# Designing a minibinder for a NifB/NifX family protein

How does a small protein hold on to a surface that mixes exposed backbone, greasy side chains and charge? The target, a NifB/NifX family molybdenum-iron cluster-binding protein from an unclassified Desulfuromonas, presents a strand edge that can pair through hydrogen bonds, beside helices carrying both leucines and glutamates. The 74-residue starting binder meets this site with a strand and helices of its own.

Target sequence: MRIAITARGSHPSSEVDESFGRAYWFLLFDTKTESYVAVDNTVIRNSQENAGVKAAELLKERNVNILLTGETGPKAFRSLVEKGIKVFHGASGSVEDTLNAWLEKGMIEAEHANSPGSPYCLVVQSKTLQVDAPKVLLDLLKP

Starting binder: QVTARDVVRAYRELRRLLGLYPVPRDPNDPNTIQYRYAGPAELEAAGQAAEERRLYRRLLRLIREYRRQRRRRQ

Modelled complex:
């Protein structure tokens, strides 16, 4: 599966960017290859309007299944849900730490947008998703 | 008893210590930068430092025990 994390820089040690559409970078992690692709978000983040909707379109084009971010606005959140992307809010610290925490314990999946002005700021349930074993471990298990 | 989760945790601990490796730029995706965690070659080479060697040996012990437990159930 592919997991997107909003980031302030291109390296996985970078801080999570709490903004979604206005984030500097998306770091895309592939759970099978255990690799990151850092995607520059400069064009979208500098859009006059609809940065969040445009960012959701980019993530769909990149076959992203999961988004870990700080917050999303109502338009962005609707667009992500319509594209079948599961959203997890409240990411903070480094990208690498956020990813590891999500893989270990899960995070509470968002049911609503959580940016200022959202009328749907509700408590969400914590879920643990099953993730296939990394390919590198499967190779180590060979005789 | 050793679980699959125990094996994955030990692997992730070692890969964090080894750090990330840059991946050659994909010419079909030039506006991206890529990184990966250690693959099999880097994991087998772990042991240049004592802590890396200790974690690698621990991972191998957990893998062997996990496989042994699964064989006994079948």

Every structure and outcome here comes from prediction, with no affinity measured. Each round edits the working design, meaning the best binder so far.

1. What comes of arginine in place of Ala4 and tryptophan in place of Tyr35? Ala4 has no consistent contact, while Tyr35 lies against the target's His11 and Pro12 and pairs with its Tyr36 backbone. The modelled interface improves, and both edits are kept. Trp35 preserves those contacts, adds packing on target Tyr36 and hydrogen-bonds to the target's Ser10 backbone. Arg4 only grazes the target, so the larger ring is the likelier cause, though it is not tested alone.

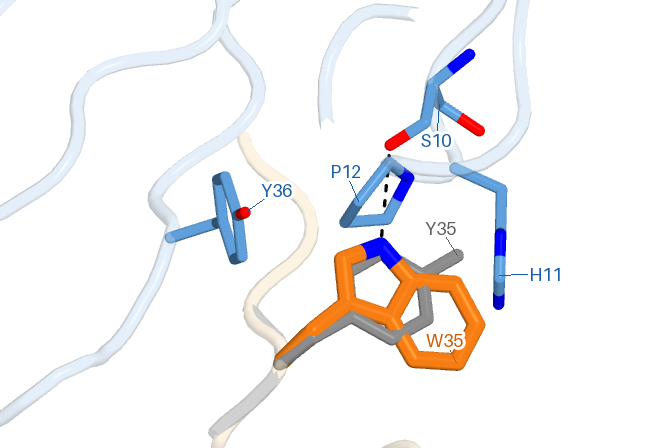
Tryptophan (orange) in place of Tyr35 (gray), with target Ser10, His11, Pro12 and Tyr36 (blue). Dashes in these pictures mark polar contacts in a single prediction; a bond that most other predictions lack is treated as absent in the text.

2. Binder Leu20, on the first strand, rests against the target's Pro12 and Tyr36. How does glycine in place of Leu20 fare? The variant is far less likely to bind, by the model, and is dropped. It has no reliable predicted placement. Glycine removes a hydrophobic side chain and loosens the backbone, and either could be responsible.

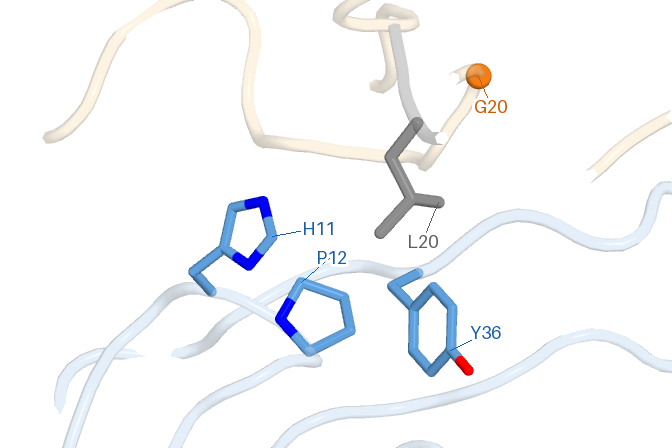
Glycine in place of Leu20, overlaid on the earlier pose, with target His11, Pro12 and Tyr36.

3. What about phenylalanine in place of Leu20, glycine in place of Ile33 and asparagine in place of Arg36? Leu20 covers target Pro12 and Tyr36, Ile33 pairs with the target's Ala38 backbone, and Arg36 brushes target Glu34 and Ser35. This is expected to be a much weaker binder, with no dependable pose. The ring may crowd its neighbours, or glycine may unsettle the pairing strand.

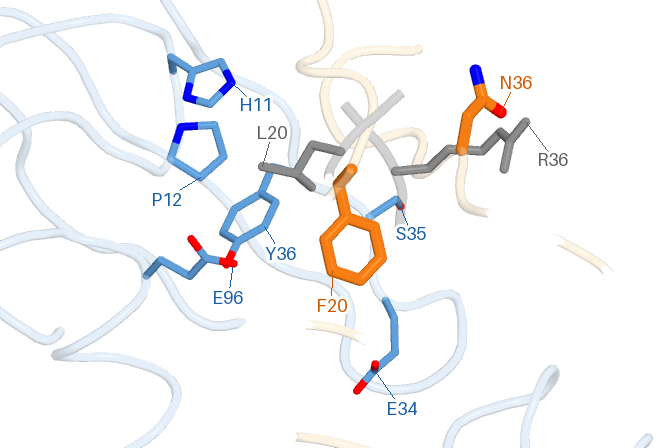
Phenylalanine in place of Leu20 and asparagine in place of Arg36, overlaid on the earlier pose, near target Pro12, Glu34, Ser35 and Tyr36.

4. What follows from leucine in place of Tyr11, phenylalanine in place of Leu20 and lysine in place of Tyr66? Tyr11 hydrogen-bonds to the target's Glu34 and lies against its Pro134, Val136 and Leu137. Leu20 sits as before, and Tyr66 just reaches target Leu141. The modelled interface deteriorates sharply, leaving the binder's position uncertain. Phe20 now appears in two poor variants, but losing Tyr11's ring and hydroxyl is also a plausible cause.

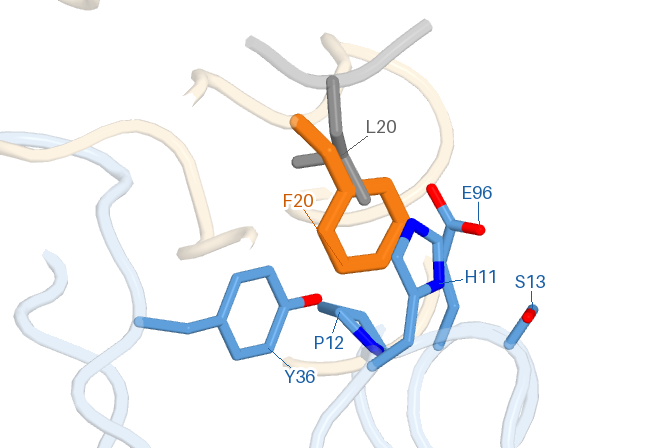
Phenylalanine in place of Leu20, overlaid on the earlier pose, near target His11, Pro12, Ser13 and Tyr36.

5. Binder Arg15 forms a salt bridge with target Glu34 and a hydrogen bond with target Asn100. Binder Asn31 pairs with the target's Asp40 backbone, and binder Ala38 grazes target Val136. What happens with aspartate in place of Arg15, leucine in place of Asn31 and lysine in place of Ala38? By the model, binding becomes much less likely, and no clear pose emerges. Aspartate may repel the target's Glu34, although the other edits could contribute.

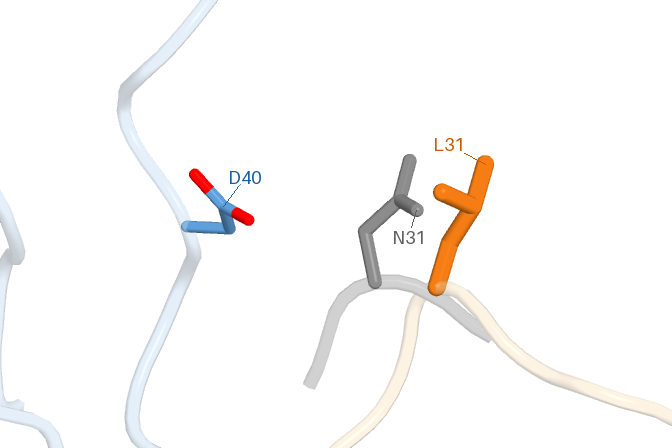
Leucine in place of Asn31, overlaid on the earlier pose, beside target Asp40.

6. How does the binder respond to asparagine in place of Arg5 and lysine in place of Tyr37? Arg5 hydrogen-bonds to the target's Glu104 backbone. Tyr37 nestles among target Phe29, Glu34, Tyr36 and Glu96, pairing with the Glu34 backbone and hydrogen-bonding to Tyr36 and Glu96. The modelled interface deteriorates greatly, with no trustworthy placement. Both edits replace residues that touch the target, so either could be the cause.

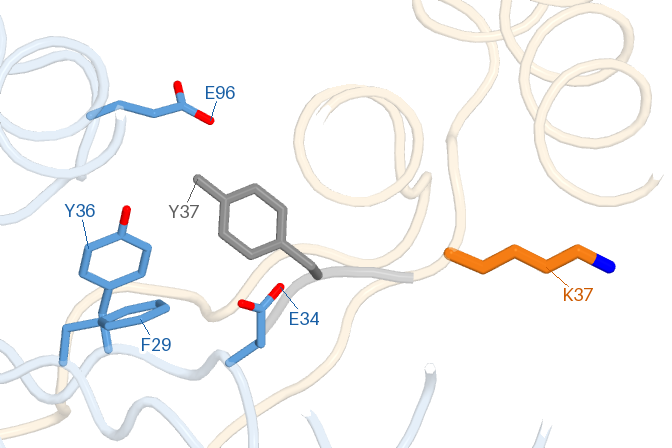
Lysine in place of Tyr37, overlaid on the earlier pose, with target Phe29, Glu34, Tyr36 and Glu96.

7. What does lysine in place of Tyr37 do alone, among those same aromatic and acidic target residues? It too is expected to give a much weaker binder, again without a settled pose, so the working design remains that of round 1. Lysine is enough to cause the loss despite the nearby glutamates. Perhaps a flexible, charged chain suits this partly aromatic spot poorly.

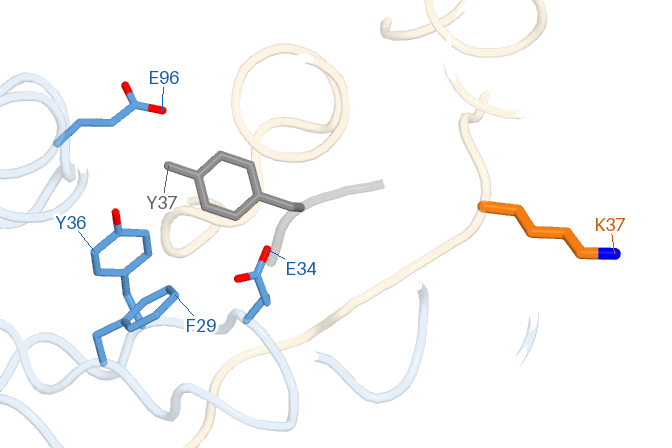
Lysine alone in place of Tyr37, overlaid on the earlier pose, with target Phe29, Glu34, Tyr36 and Glu96.

8. What of tyrosine in place of Trp35, glutamate in place of Ala41 and leucine in place of Ile63? Trp35 bonds to the target's Ser10 backbone, Ala41 has no regular partner, and Ile63 leans on target Leu140 and Leu141. The variant is less likely to bind, by the model, and is set aside. Tyr35 retains the packing but lacks the Ser10 bond, and Glu41 finds no partner. Leu63 moves to target Leu137, which binder Val8 stops touching. The lost bond or the rearranged packing could explain the decline.

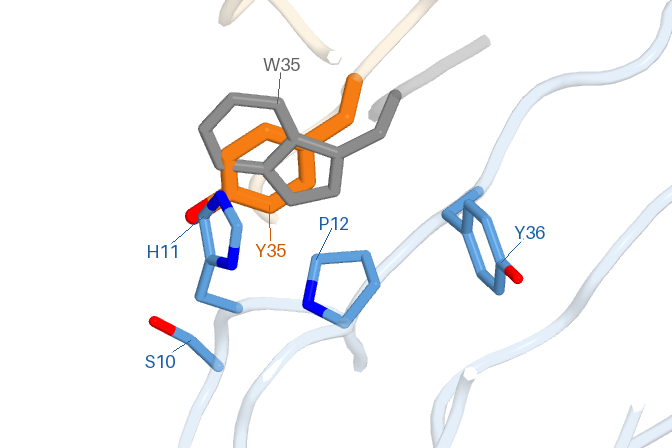
Tyrosine in place of Trp35, with target Ser10, His11, Pro12 and Tyr36.

9. How does leucine in place of Tyr37 fare, where the ring meets target Phe29, Glu34, Tyr36 and Glu96? The result is expected to be a stronger binder and becomes the working design. Leu37 merely brushes the target's Glu34, while binder Arg15 trades its salt bridge with that residue for a hydrogen bond to its backbone. With so much contact lost, the contacts do not explain the gain.

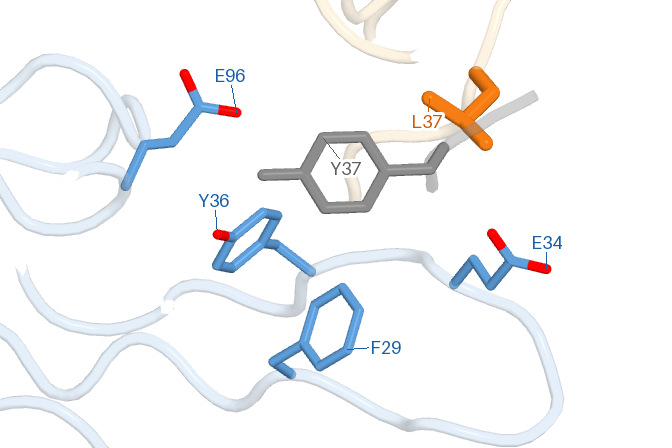
Leucine in place of Tyr37, with target Phe29, Glu34, Tyr36 and Glu96.

10. What results from alanine in place of Arg12, arginine in place of Gln34 and alanine in place of Ile63? Arg12 forms a salt bridge with the target's Asp97 and touches its Asn100, Gln34 lies on target Val37, and Ile63 on target Leu141. The modelled interface improves, and all three edits carry forward. The binder shifts, with Arg34 still on target Val37, Ala12 skimming target Asn100 and Ala63 out of steady contact. Smaller side chains may let the helices settle better, but no single edit can be credited.

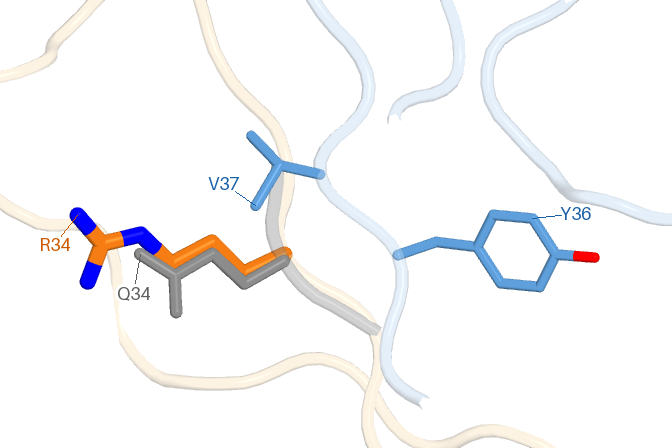
Arginine in place of Gln34, with the old binder overlaid on the new pose, beside target Tyr36 and Val37.

11. Binder Leu37 makes only glancing contact with target Glu34. What does arginine in place of Leu37 bring? By the model, this variant is far less likely to bind, so leucine stays. Arg37 pairs with the target's Glu34 backbone and forms a salt bridge with its Glu96. However, the binder moves, and its Arg4, Val8 and Tyr11 lose packing on target Glu104, Asn100 and Leu103, respectively. The local gains may come at the expense of the first helix.

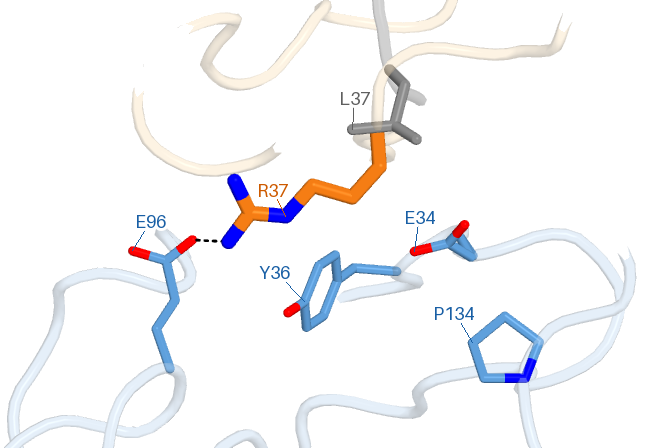
Arginine in place of Leu37, with target Glu34, Tyr36, Glu96 and Pro134.

12. What happens with threonine in place of Ile33 and glutamine in place of Arg34? Ile33 touches the target's Trp25 and pairs with its Ala38 backbone, while Arg34 rests on target Val37. The modelled interface deteriorates severely, no pose is reliable, and neither edit is kept. Glutamine served in earlier working designs, which casts suspicion on the smaller, more polar threonine without proving the case.

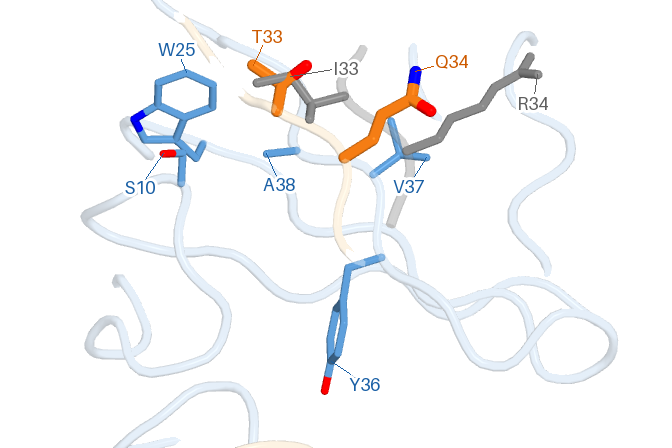
Threonine in place of Ile33 and glutamine in place of Arg34, near target Trp25, Val37 and Ala38.

13. On the binder's third helix, Arg53 and Leu59 have no lasting target contact, and Leu60 grazes target Val136. How do glutamine in place of Arg53, tryptophan in place of Leu59 and methionine in place of Leu60 work out? The variant is expected to be a far weaker binder and is discarded. Trp59 reaches target Val136, Leu137 and Leu140, and Met60 also meets Leu140. The pose changes, costing binder Tyr11 its packing on target Glu34 and Leu103, and binder Arg15 its bond to the Glu34 backbone. The added bulk may displace the first helix.

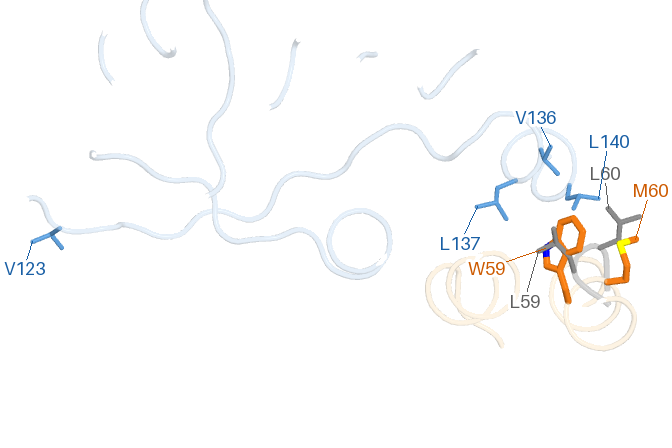
Tryptophan in place of Leu59 and methionine in place of Leu60, with target Val123, Val136, Leu137 and Leu140.

14. Binder Arg4 now lies against target Glu104. What does methionine in place of Arg4 do? Binding is more likely, by the model, and the edit joins the working design. Met4 keeps that contact and adds target Pro134, Leu137 and Leu138. The binder also shifts, bringing its Leu59, Leu60 and Ala63 onto target Leu141. An uncharged, pliable side chain probably suits this hydrophobic patch better than arginine.

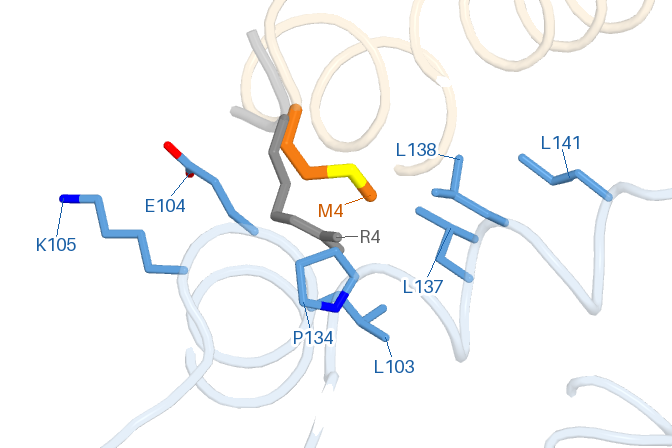
Methionine in place of Arg4, near target Glu104, Pro134, Leu137, Leu138 and Leu141.

15. What about histidine in place of Arg15, which hydrogen-bonds to the target's Glu34 backbone? The modelled interface deteriorates drastically, and arginine is retained. No convincing pose remains to inspect, but histidine is shorter and mostly neutral, so it may lack the reach and charge that suit this acidic area.

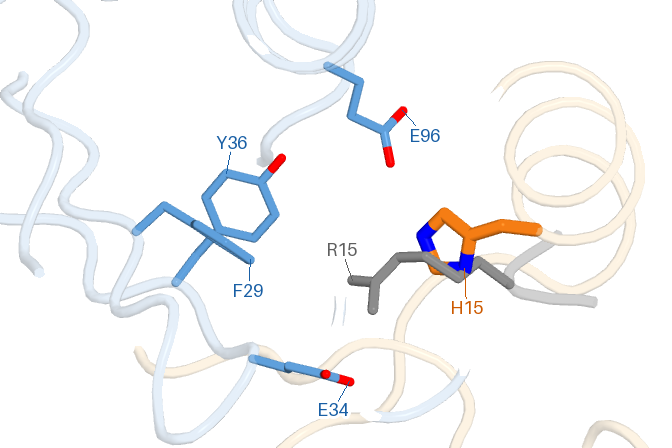
Histidine in place of Arg15, with target Phe29, Glu34, Tyr36 and Glu96.

16. How does methionine in place of Leu37 fare, where leucine only skims target Glu34? It is expected to make a much weaker binder and is not adopted. Met37 lies against target Phe29 and Glu34 and restores backbone pairing with the latter. Meanwhile, binder Met4 leaves target Glu104, Pro134 and Leu137 for target Met107 and Leu141. As with arginine, a long side chain here may unseat the first helix.

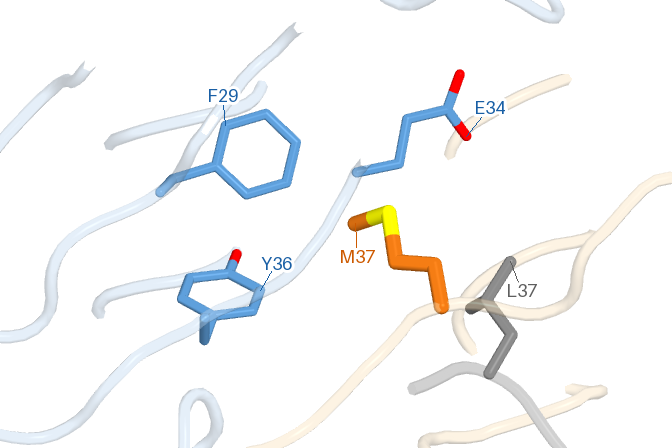
Methionine in place of Leu37, with the old binder overlaid on the new pose, near target Phe29, Glu34 and Tyr36.

The best design overall comes from round 14: QVTMRDVVRAYAELRRLLGLYPVPRDPNDPNTIRWRLAGPAELEAAGQAAEERRLYRRLLRLAREYRRQRRRRQ

It differs from the start by Met4, Ala12, Arg34, Trp35, Leu37 and Ala63. Its interface is predicted with confidence, and it is expected to be a far stronger binder than the starting design.

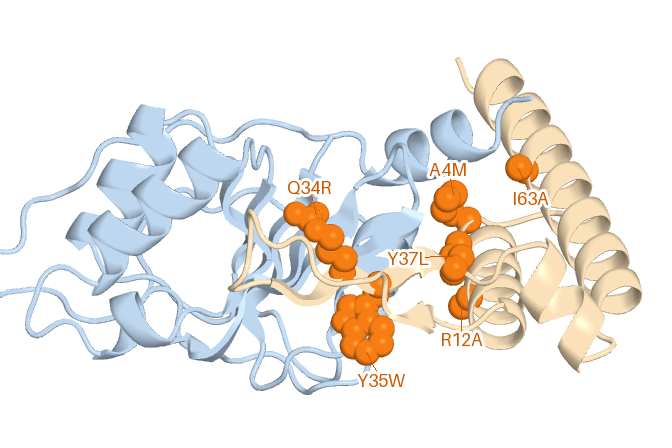
The whole final complex, with the target pale blue, the binder pale orange and the side chains that differ from the start as orange spheres.

The predictions favor a binder whose Asn31, Ile33 and Trp35 pair backbone to backbone with the target's Asp40, Ala38 and Tyr36. Around the target's Pro12, they favor leucine at binder position 20 and probably a large, hydrogen-bonding ring at 35. A hydrophobic side chain also seems preferable at 33, though positions 33 and 35 are only edited alongside others.

On the binder's first helix, they favor nonpolar methionine at 4, facing target Pro134, Leu137 and Leu138, and long, positive arginine at 15, reaching target Glu34. Binder Val8 and Tyr11 add packing between them, and the third helix rests on target Leu138 and Leu141. At binder position 37, compact leucine is preferred and tyrosine is tolerated.

The predictions disfavor glycine at binder position 20, histidine at 15, and long, flexible lysine, arginine or methionine at 37. Less certainly, they also disfavor extra bulk at 59 and 60. Several variants gain contacts at the edited position and still fare much worse, so each new contact needs to be weighed against how the rest of the binder sits.